Researcher: The target is a DsbE family thiol:disulfide interchange protein from Rhizobium.

Its sequence is: MAGRRHPAVDLAPLAGLQAPSLNDQRLDGHIAVVNIFASWCVPCRLEHPALMELAKDPRIKLVGINYKDAPEKAAAFLQENGNPLAAIGIDTTGRSSIDWGVYGVPETFVIDRTGRIVLRHVGPIDEKSLTMDILPVLEENIAAE

The starting minibinder is: SRRARLRAAALLAIALALRLVEQGGDESEAIDFLNEIQKISPAARRFFDDVQQDAPPGSEEFEEFDRLVENLTLEELREAMRAVRRAIEELLR

Folding the sequences together gives this model.
């Protein structure tokens, strides 16, 4: 996956939120972070504060793929905890996430401006992994403009 | 059965991680614990996801496990987390 172009994406929006749907145009030309998550996923709930922190950086585009979830539960989760995601696509069957090589959640991908995956983070992000793993890659790719 | 024991251990692990954070434990500690279990194998990650989809927090089954750990101190939670990790590792061998 690393070094390869991201899979084609054209996913329906998460109903009940004002966030736009997720497609290739949301990713291409940006330093993007794609988070694959579900409301039933406890590690996803634990990583949420790190995602809220990451979303504060206007140089990146943080987006989500909602994995095998009920739309109303996913919307409630984001409404209750805050929504760090600039765009959200639903993947109710999990088939789109298979294109990303994802069979469990959460997973986070960093994508450069040319659409190439430059980092895959398996499992939840915390303050430590955000600082030591995610942010250095983001800064490198932001600088490489 | 082995599958039933693994399911119970998974639910207990999740309940312990949530209680650790609720009792003022470090979120990183709970995350590290769950990560170490789920990194045992790709099958372990898939199993944990399936269990969580089937018995998420708030479900009757999950709440039975949460009640087992609701009164543990932080040190007791950490001890139980270590024990549950060992049990899961043995069940996945």

Modeller: All the structures here are predicted, and every verdict on binding is computed from them rather than measured.

Researcher: The first step is Q52->E, in the binder's third helix. What happens?

Modeller: The modelled interface deteriorates. Like glutamine, glutamate rests against target W40 and hydrogen bonds to the backbone of target V42, but binder R45 and D49 lose their packing against target E107 and G104, respectively. A negative charge may be unwelcome beside this largely nonpolar patch. The starting design remains the current lead.

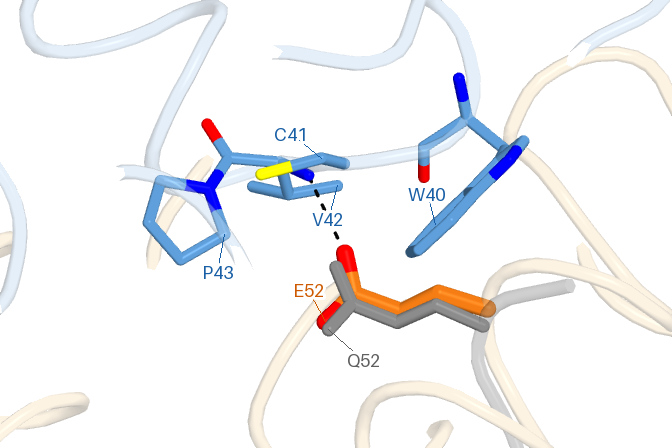
Q52->E, with the old side chain in gray, the new one in orange, and target W40, C41, V42 and P43 in blue. These views use one predicted model apiece and draw its polar contacts as dashes; some don't hold up in repeat predictions, and the text doesn't count them.

Researcher: What about Q53->W, one residue along?

Modeller: That is predicted to be deleterious, so Q53 stays. Tryptophan keeps glutamine's contact with target W40 and adds a hydrogen bond to the backbone of target K68. The contacts don't explain the setback, though the large double ring could be awkward to accommodate.

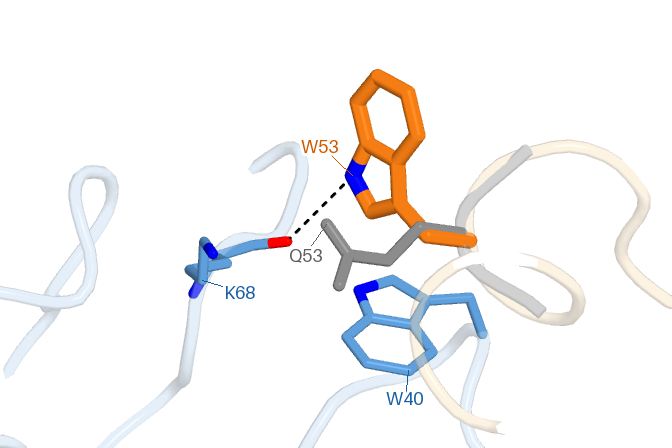
Q53->W beside target W40 and K68.

Researcher: Back at binder position 52, how does Q52->I fare?

Modeller: It is predicted to be very harmful and is dropped. Glutamine meets target W40 and V42, whereas the isoleucine design cannot be placed reliably on the target, leaving no contacts to compare. Isoleucine branches close to the backbone, a shape that may fit this spot poorly.

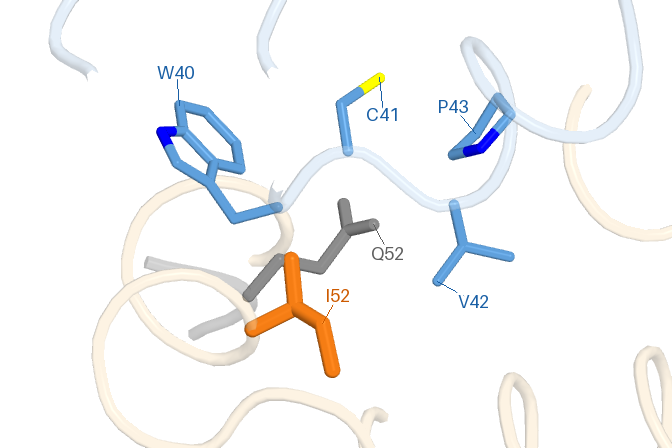
Q52->I with target W40, C41, V42 and P43.

Researcher: And D49->E, also in the binder's third helix?

Modeller: The edit is predicted to be harmful, and the current lead stands. Aspartate touches target W40 and G104 and hydrogen bonds to the backbone of V105; glutamate retains only the W40 contact. Binder N35 and R45 lose contacts too. Since the charge is unchanged, the extra length probably puts the polar tip out of register with the target loop.

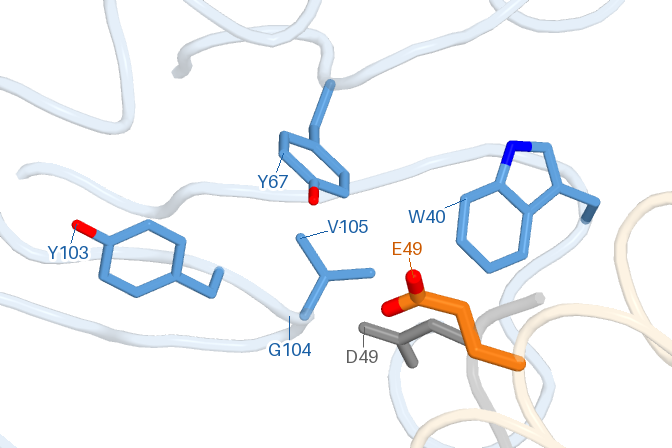
D49->E among target W40, Y103, G104 and V105.

Researcher: What does R45->W do, a turn earlier in that helix?

Modeller: The modelled interface improves greatly, and this becomes the current lead. Arginine forms a salt bridge with target E107 and hydrogen bonds to the backbone of G104 and P106. Tryptophan gives those up to lie against target G104, V105 and V122, with a hydrogen bond to the V105 backbone. Elsewhere, binder K39 gains a bond to the backbone of target V122, while binder N35 and D49 lose contact with target P124 and G104. A broad, flat ring seems to suit this glycine and valine surface better than a flexible, charged chain.

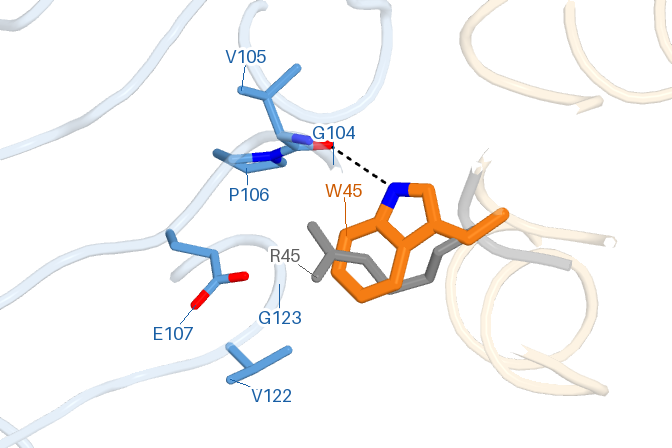
R45->W with target G104, V105, P106, E107 and V122.

Researcher: With W45 carried forward, what comes of Q52->L?

Modeller: The modelled interface deteriorates sharply, so glutamine is retained. Leucine touches target W40 and V42, and binder N35 regains target P124, but the hydrogen bond to the V42 backbone disappears. Perhaps leucine's forked end cannot settle closely enough to compensate for that bond.

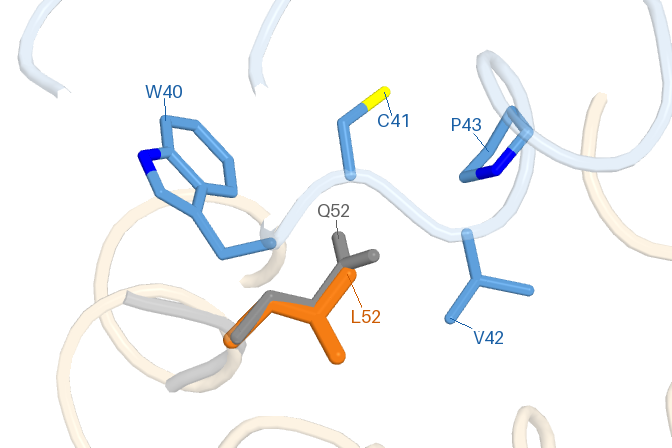
Q52->L next to target W40, C41, V42 and P43.

Researcher: How about Q53->F?

Modeller: It is predicted to be neutral and is not kept. Phenylalanine leans on target W40 as glutamine does, and binder N35 again reaches target P124. Offering that tryptophan an aromatic partner brings no evident advantage here.

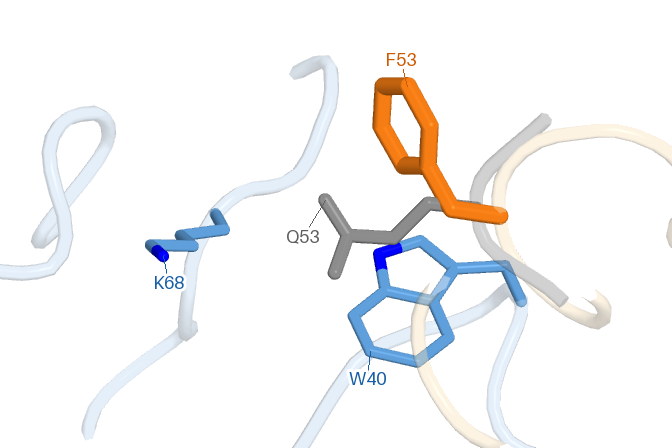
Q53->F alongside target W40 and K68.

Researcher: The next step is W45->Y, exchanging one aromatic residue for another. What is the result?

Modeller: The exchange is predicted to be deleterious, and W45 stays. Tyrosine contacts target G104 and V122 and hydrogen bonds to the backbone of both V105 and P106, but lacks tryptophan's packing against V105. Binder N35 and D49 recover their contacts with target P124 and G104. This suggests that covering the nonpolar surface matters more than adding a hydrogen bond.

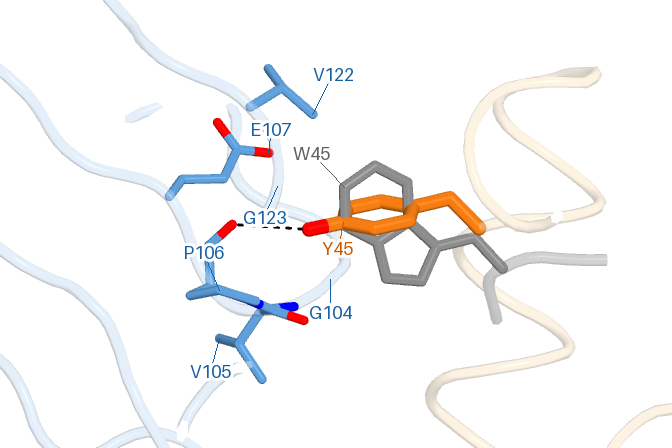
W45->Y with target G104, V105, P106 and V122.

Researcher: What follows from D49->N?

Modeller: It is predicted to be beneficial, and N49 joins W45 in the current lead. Asparagine preserves the hydrogen bond to the backbone of target V105 and touches G104 instead of W40. Binder W45 loses its own bond to V105 but gains contact with target G123, and binder N35 meets target P124 again. A neutral amide has aspartate's reach and usually costs less to remove from water, which may explain the gain.

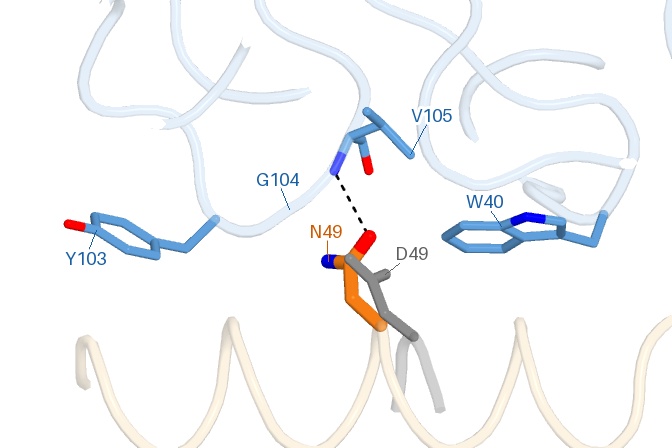
D49->N among target W40, Y103, G104 and V105.

Researcher: Moving to the binder's second helix, how does K39->F do?

Modeller: The modelled interface holds steady, and K39 remains. Lysine's hydrogen bond to the backbone of target V122 gives way to ring contacts with V122 and G123, while binder W45 loses touch with G123. The gains and losses plausibly cancel.

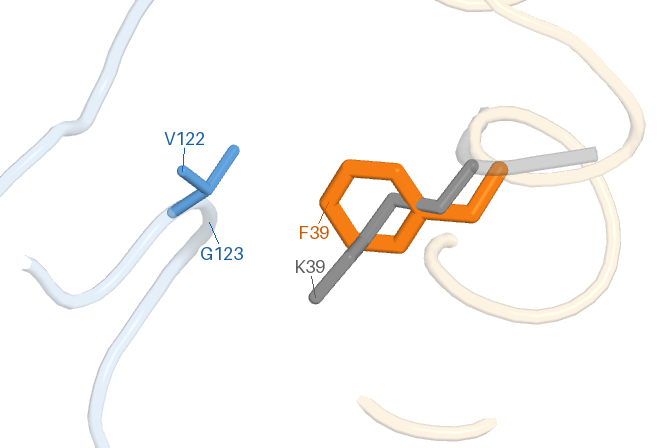
K39->F beside target V122 and G123.

Researcher: And I14->L, in the binder's first helix?

Modeller: That is predicted to be harmless, with no gain to carry forward. Both side chains sit against target V42, so this hydrophobic contact appears to accept either branching pattern.

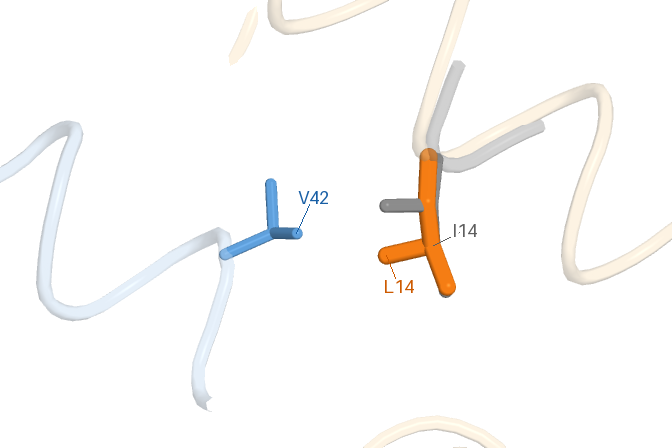
I14->L next to target V42.

Researcher: What is the effect of E27->A, in the second helix?

Modeller: It is predicted to be neutral, leaving the current lead in place. Glutamate only grazes target L46 and P49, and alanine just brushes L46. A side chain so peripheral probably contributes little, so removing its charge and most of its length hardly matters.

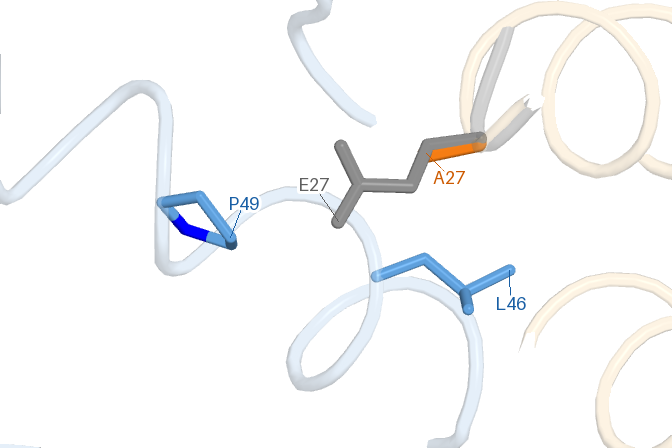
E27->A near target L46 and P49.

Researcher: What happens with W45->R, now that the binder has N49?

Modeller: The modelled interface deteriorates, so tryptophan is kept. Arginine restores the salt bridge to target E107 and the bonds to the G104 and P106 backbone, and it still touches G104 and V122. However, packing against target V105 and G123 is lost, as is binder K39's bond to V122. The ring's coverage seems to outweigh those polar links with either aspartate or asparagine at binder position 49.

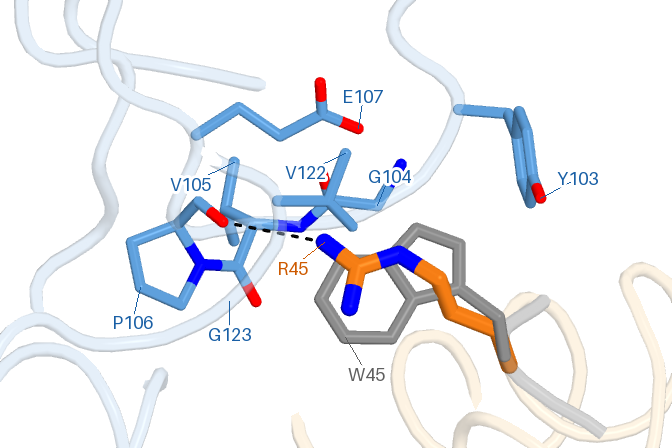
W45->R with target G104, V105, P106, E107, V122 and G123.

Researcher: How does Q52->M compare with the current lead?

Modeller: It is predicted to be harmless, though it is not adopted. Methionine forgoes the hydrogen bond to the backbone of target V42 and spreads along W40, C41, V42 and P43. Its flexible, unbranched chain may make up for the bond through a fit that leucine and isoleucine cannot manage, although those edits belong to earlier leads.

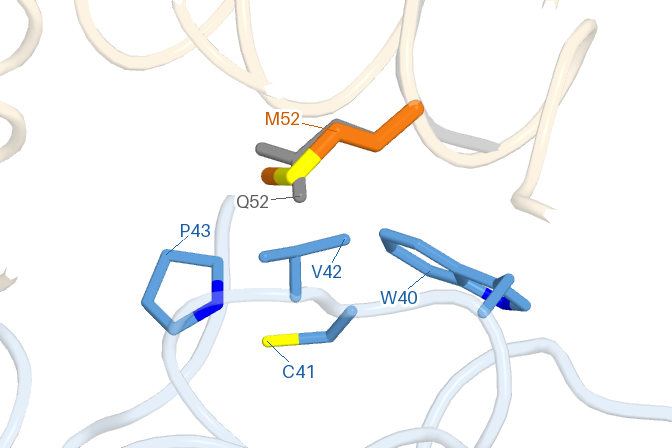
Q52->M alongside target W40, C41, V42 and P43.

Researcher: What about R46->K, in the binder's third helix?

Modeller: The modelled interface is essentially unchanged, and R46 stays. Either residue lies against target Y103. Both offer a long chain with a positive tip, so arginine's particular head group seems unnecessary for that contact.

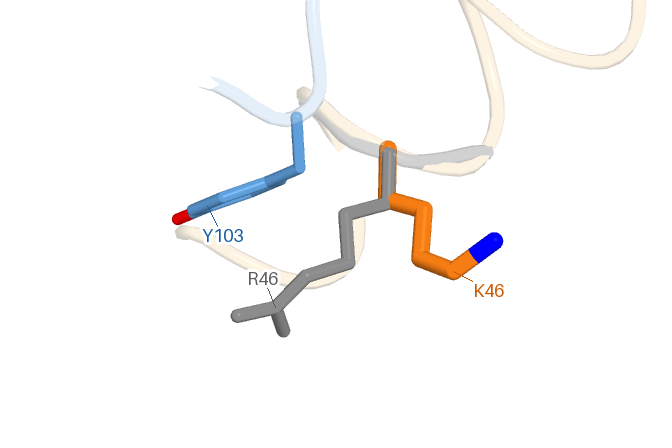
R46->K beside target Y103.

Researcher: Returning to the second helix, what does E27->P do?

Modeller: This step is predicted to be neutral and is not carried forward. Glutamate's faint contacts with target L46 and P49 vanish, and proline makes no consistent contact of its own. Proline often disrupts helices, but may be tolerated here because the position lies near the start of one.

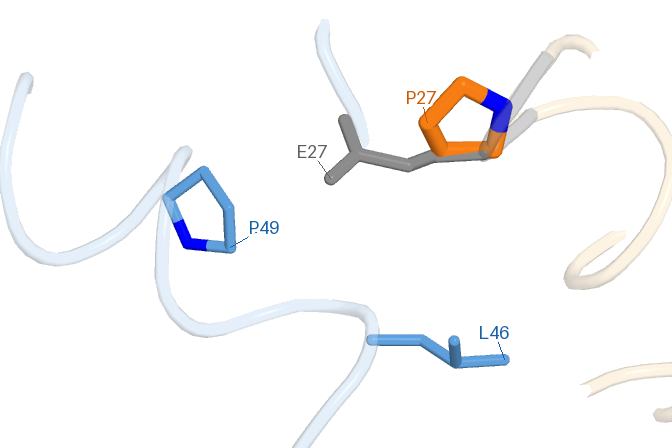
E27->P with target L46 and P49.

Researcher: And E27->M at the same position?

Modeller: The modelled interface neither improves nor deteriorates appreciably, so E27 remains. Methionine makes fuller contact with target L46, which glutamate merely skims. Together with alanine and proline, this suggests that the position has little influence even when its side chain reaches the target.

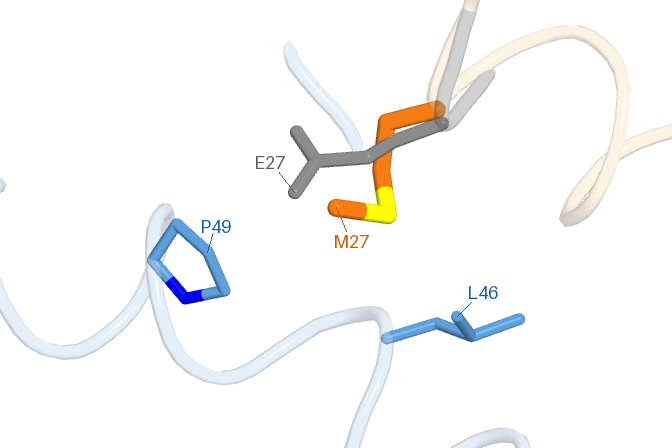
E27->M near target L46 and P49.

Researcher: How does Q52->N turn out?

Modeller: It is predicted to be neutral, and the current lead keeps Q52. The shorter amide still touches target W40 and bonds to the V42 backbone. It adds a bond to the W40 backbone, while binder Q53 gains one to the backbone of target K68. These extra hydrogen bonds may do little more than replace bonds to water.

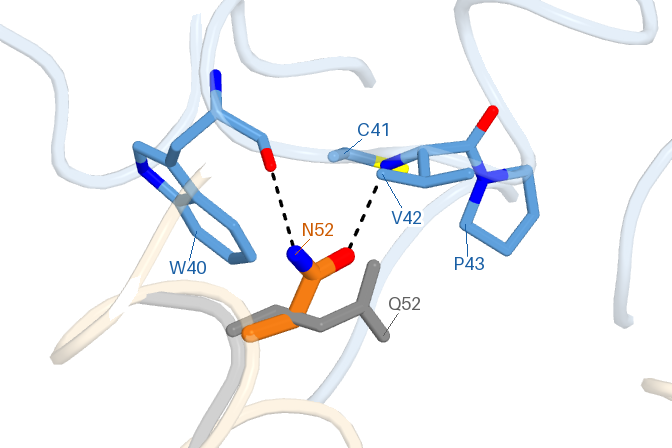
Q52->N with target W40, C41, V42 and P43.

Researcher: What about the same exchange next door, Q53->N?

Modeller: The edit is predicted to be harmless but no help, so Q53 is retained. Asparagine stays against target W40, as glutamine does, and adds a hydrogen bond to it. The contacts don't show why that bond brings no benefit.

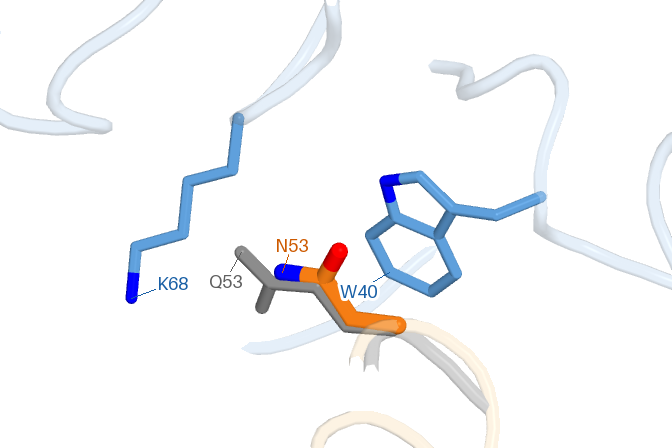
Q53->N beside target W40 and K68.

Researcher: Which design comes out best overall?

Modeller: The one carrying R45->W/D49->N. Its modelled interface improves greatly on the starting design's and is predicted with confidence.

Its sequence is: SRRARLRAAALLAIALALRLVEQGGDESEAIDFLNEIQKISPAAWRFFNDVQQDAPPGSEEFEEFDRLVENLTLEELREAMRAVRRAIEELLR

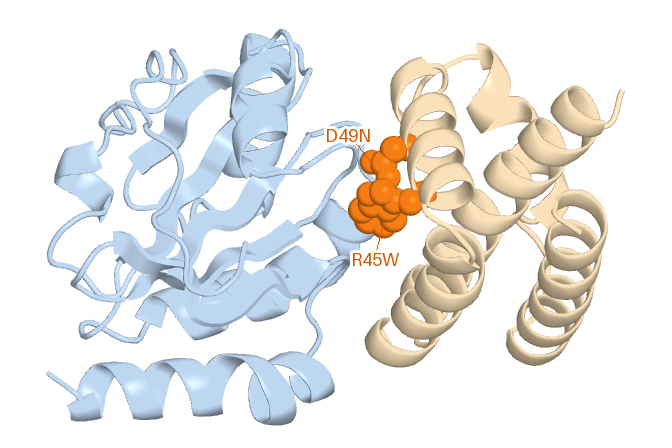
The whole final complex, with the target in pale blue, the binder in pale orange, and the side chains that differ from the start as orange spheres.

Researcher: What does this target want from a binder?

Modeller: The predictions favor a third helix fitted closely to the target's W40 region and its loop from Y103 to P106. At binder position 45 they prefer tryptophan, covering target G104, V105, V122 and G123, over tyrosine or arginine. At binder position 49 they favor a short, neutral amide bonded to the backbone of target V105. Binder position 52 does best with an amide that reaches the backbone of target V42, or with a pliable methionine.

The other modelled contacts surround this core. Binder I14, L18 and P57 meet target V42, binder V21, I31 and L34 cover target L46 and P43, and binder S28 and N35 engage target D126 and P124. The edits made at binder positions 14, 27, 39 and 46 make little predicted difference.

The predictions argue against glutamate at binder positions 49 and 52, tryptophan at 53, and especially isoleucine or leucine at 52. Here they appear to reward a side chain's shape and fit more than an added hydrogen bond or salt bridge.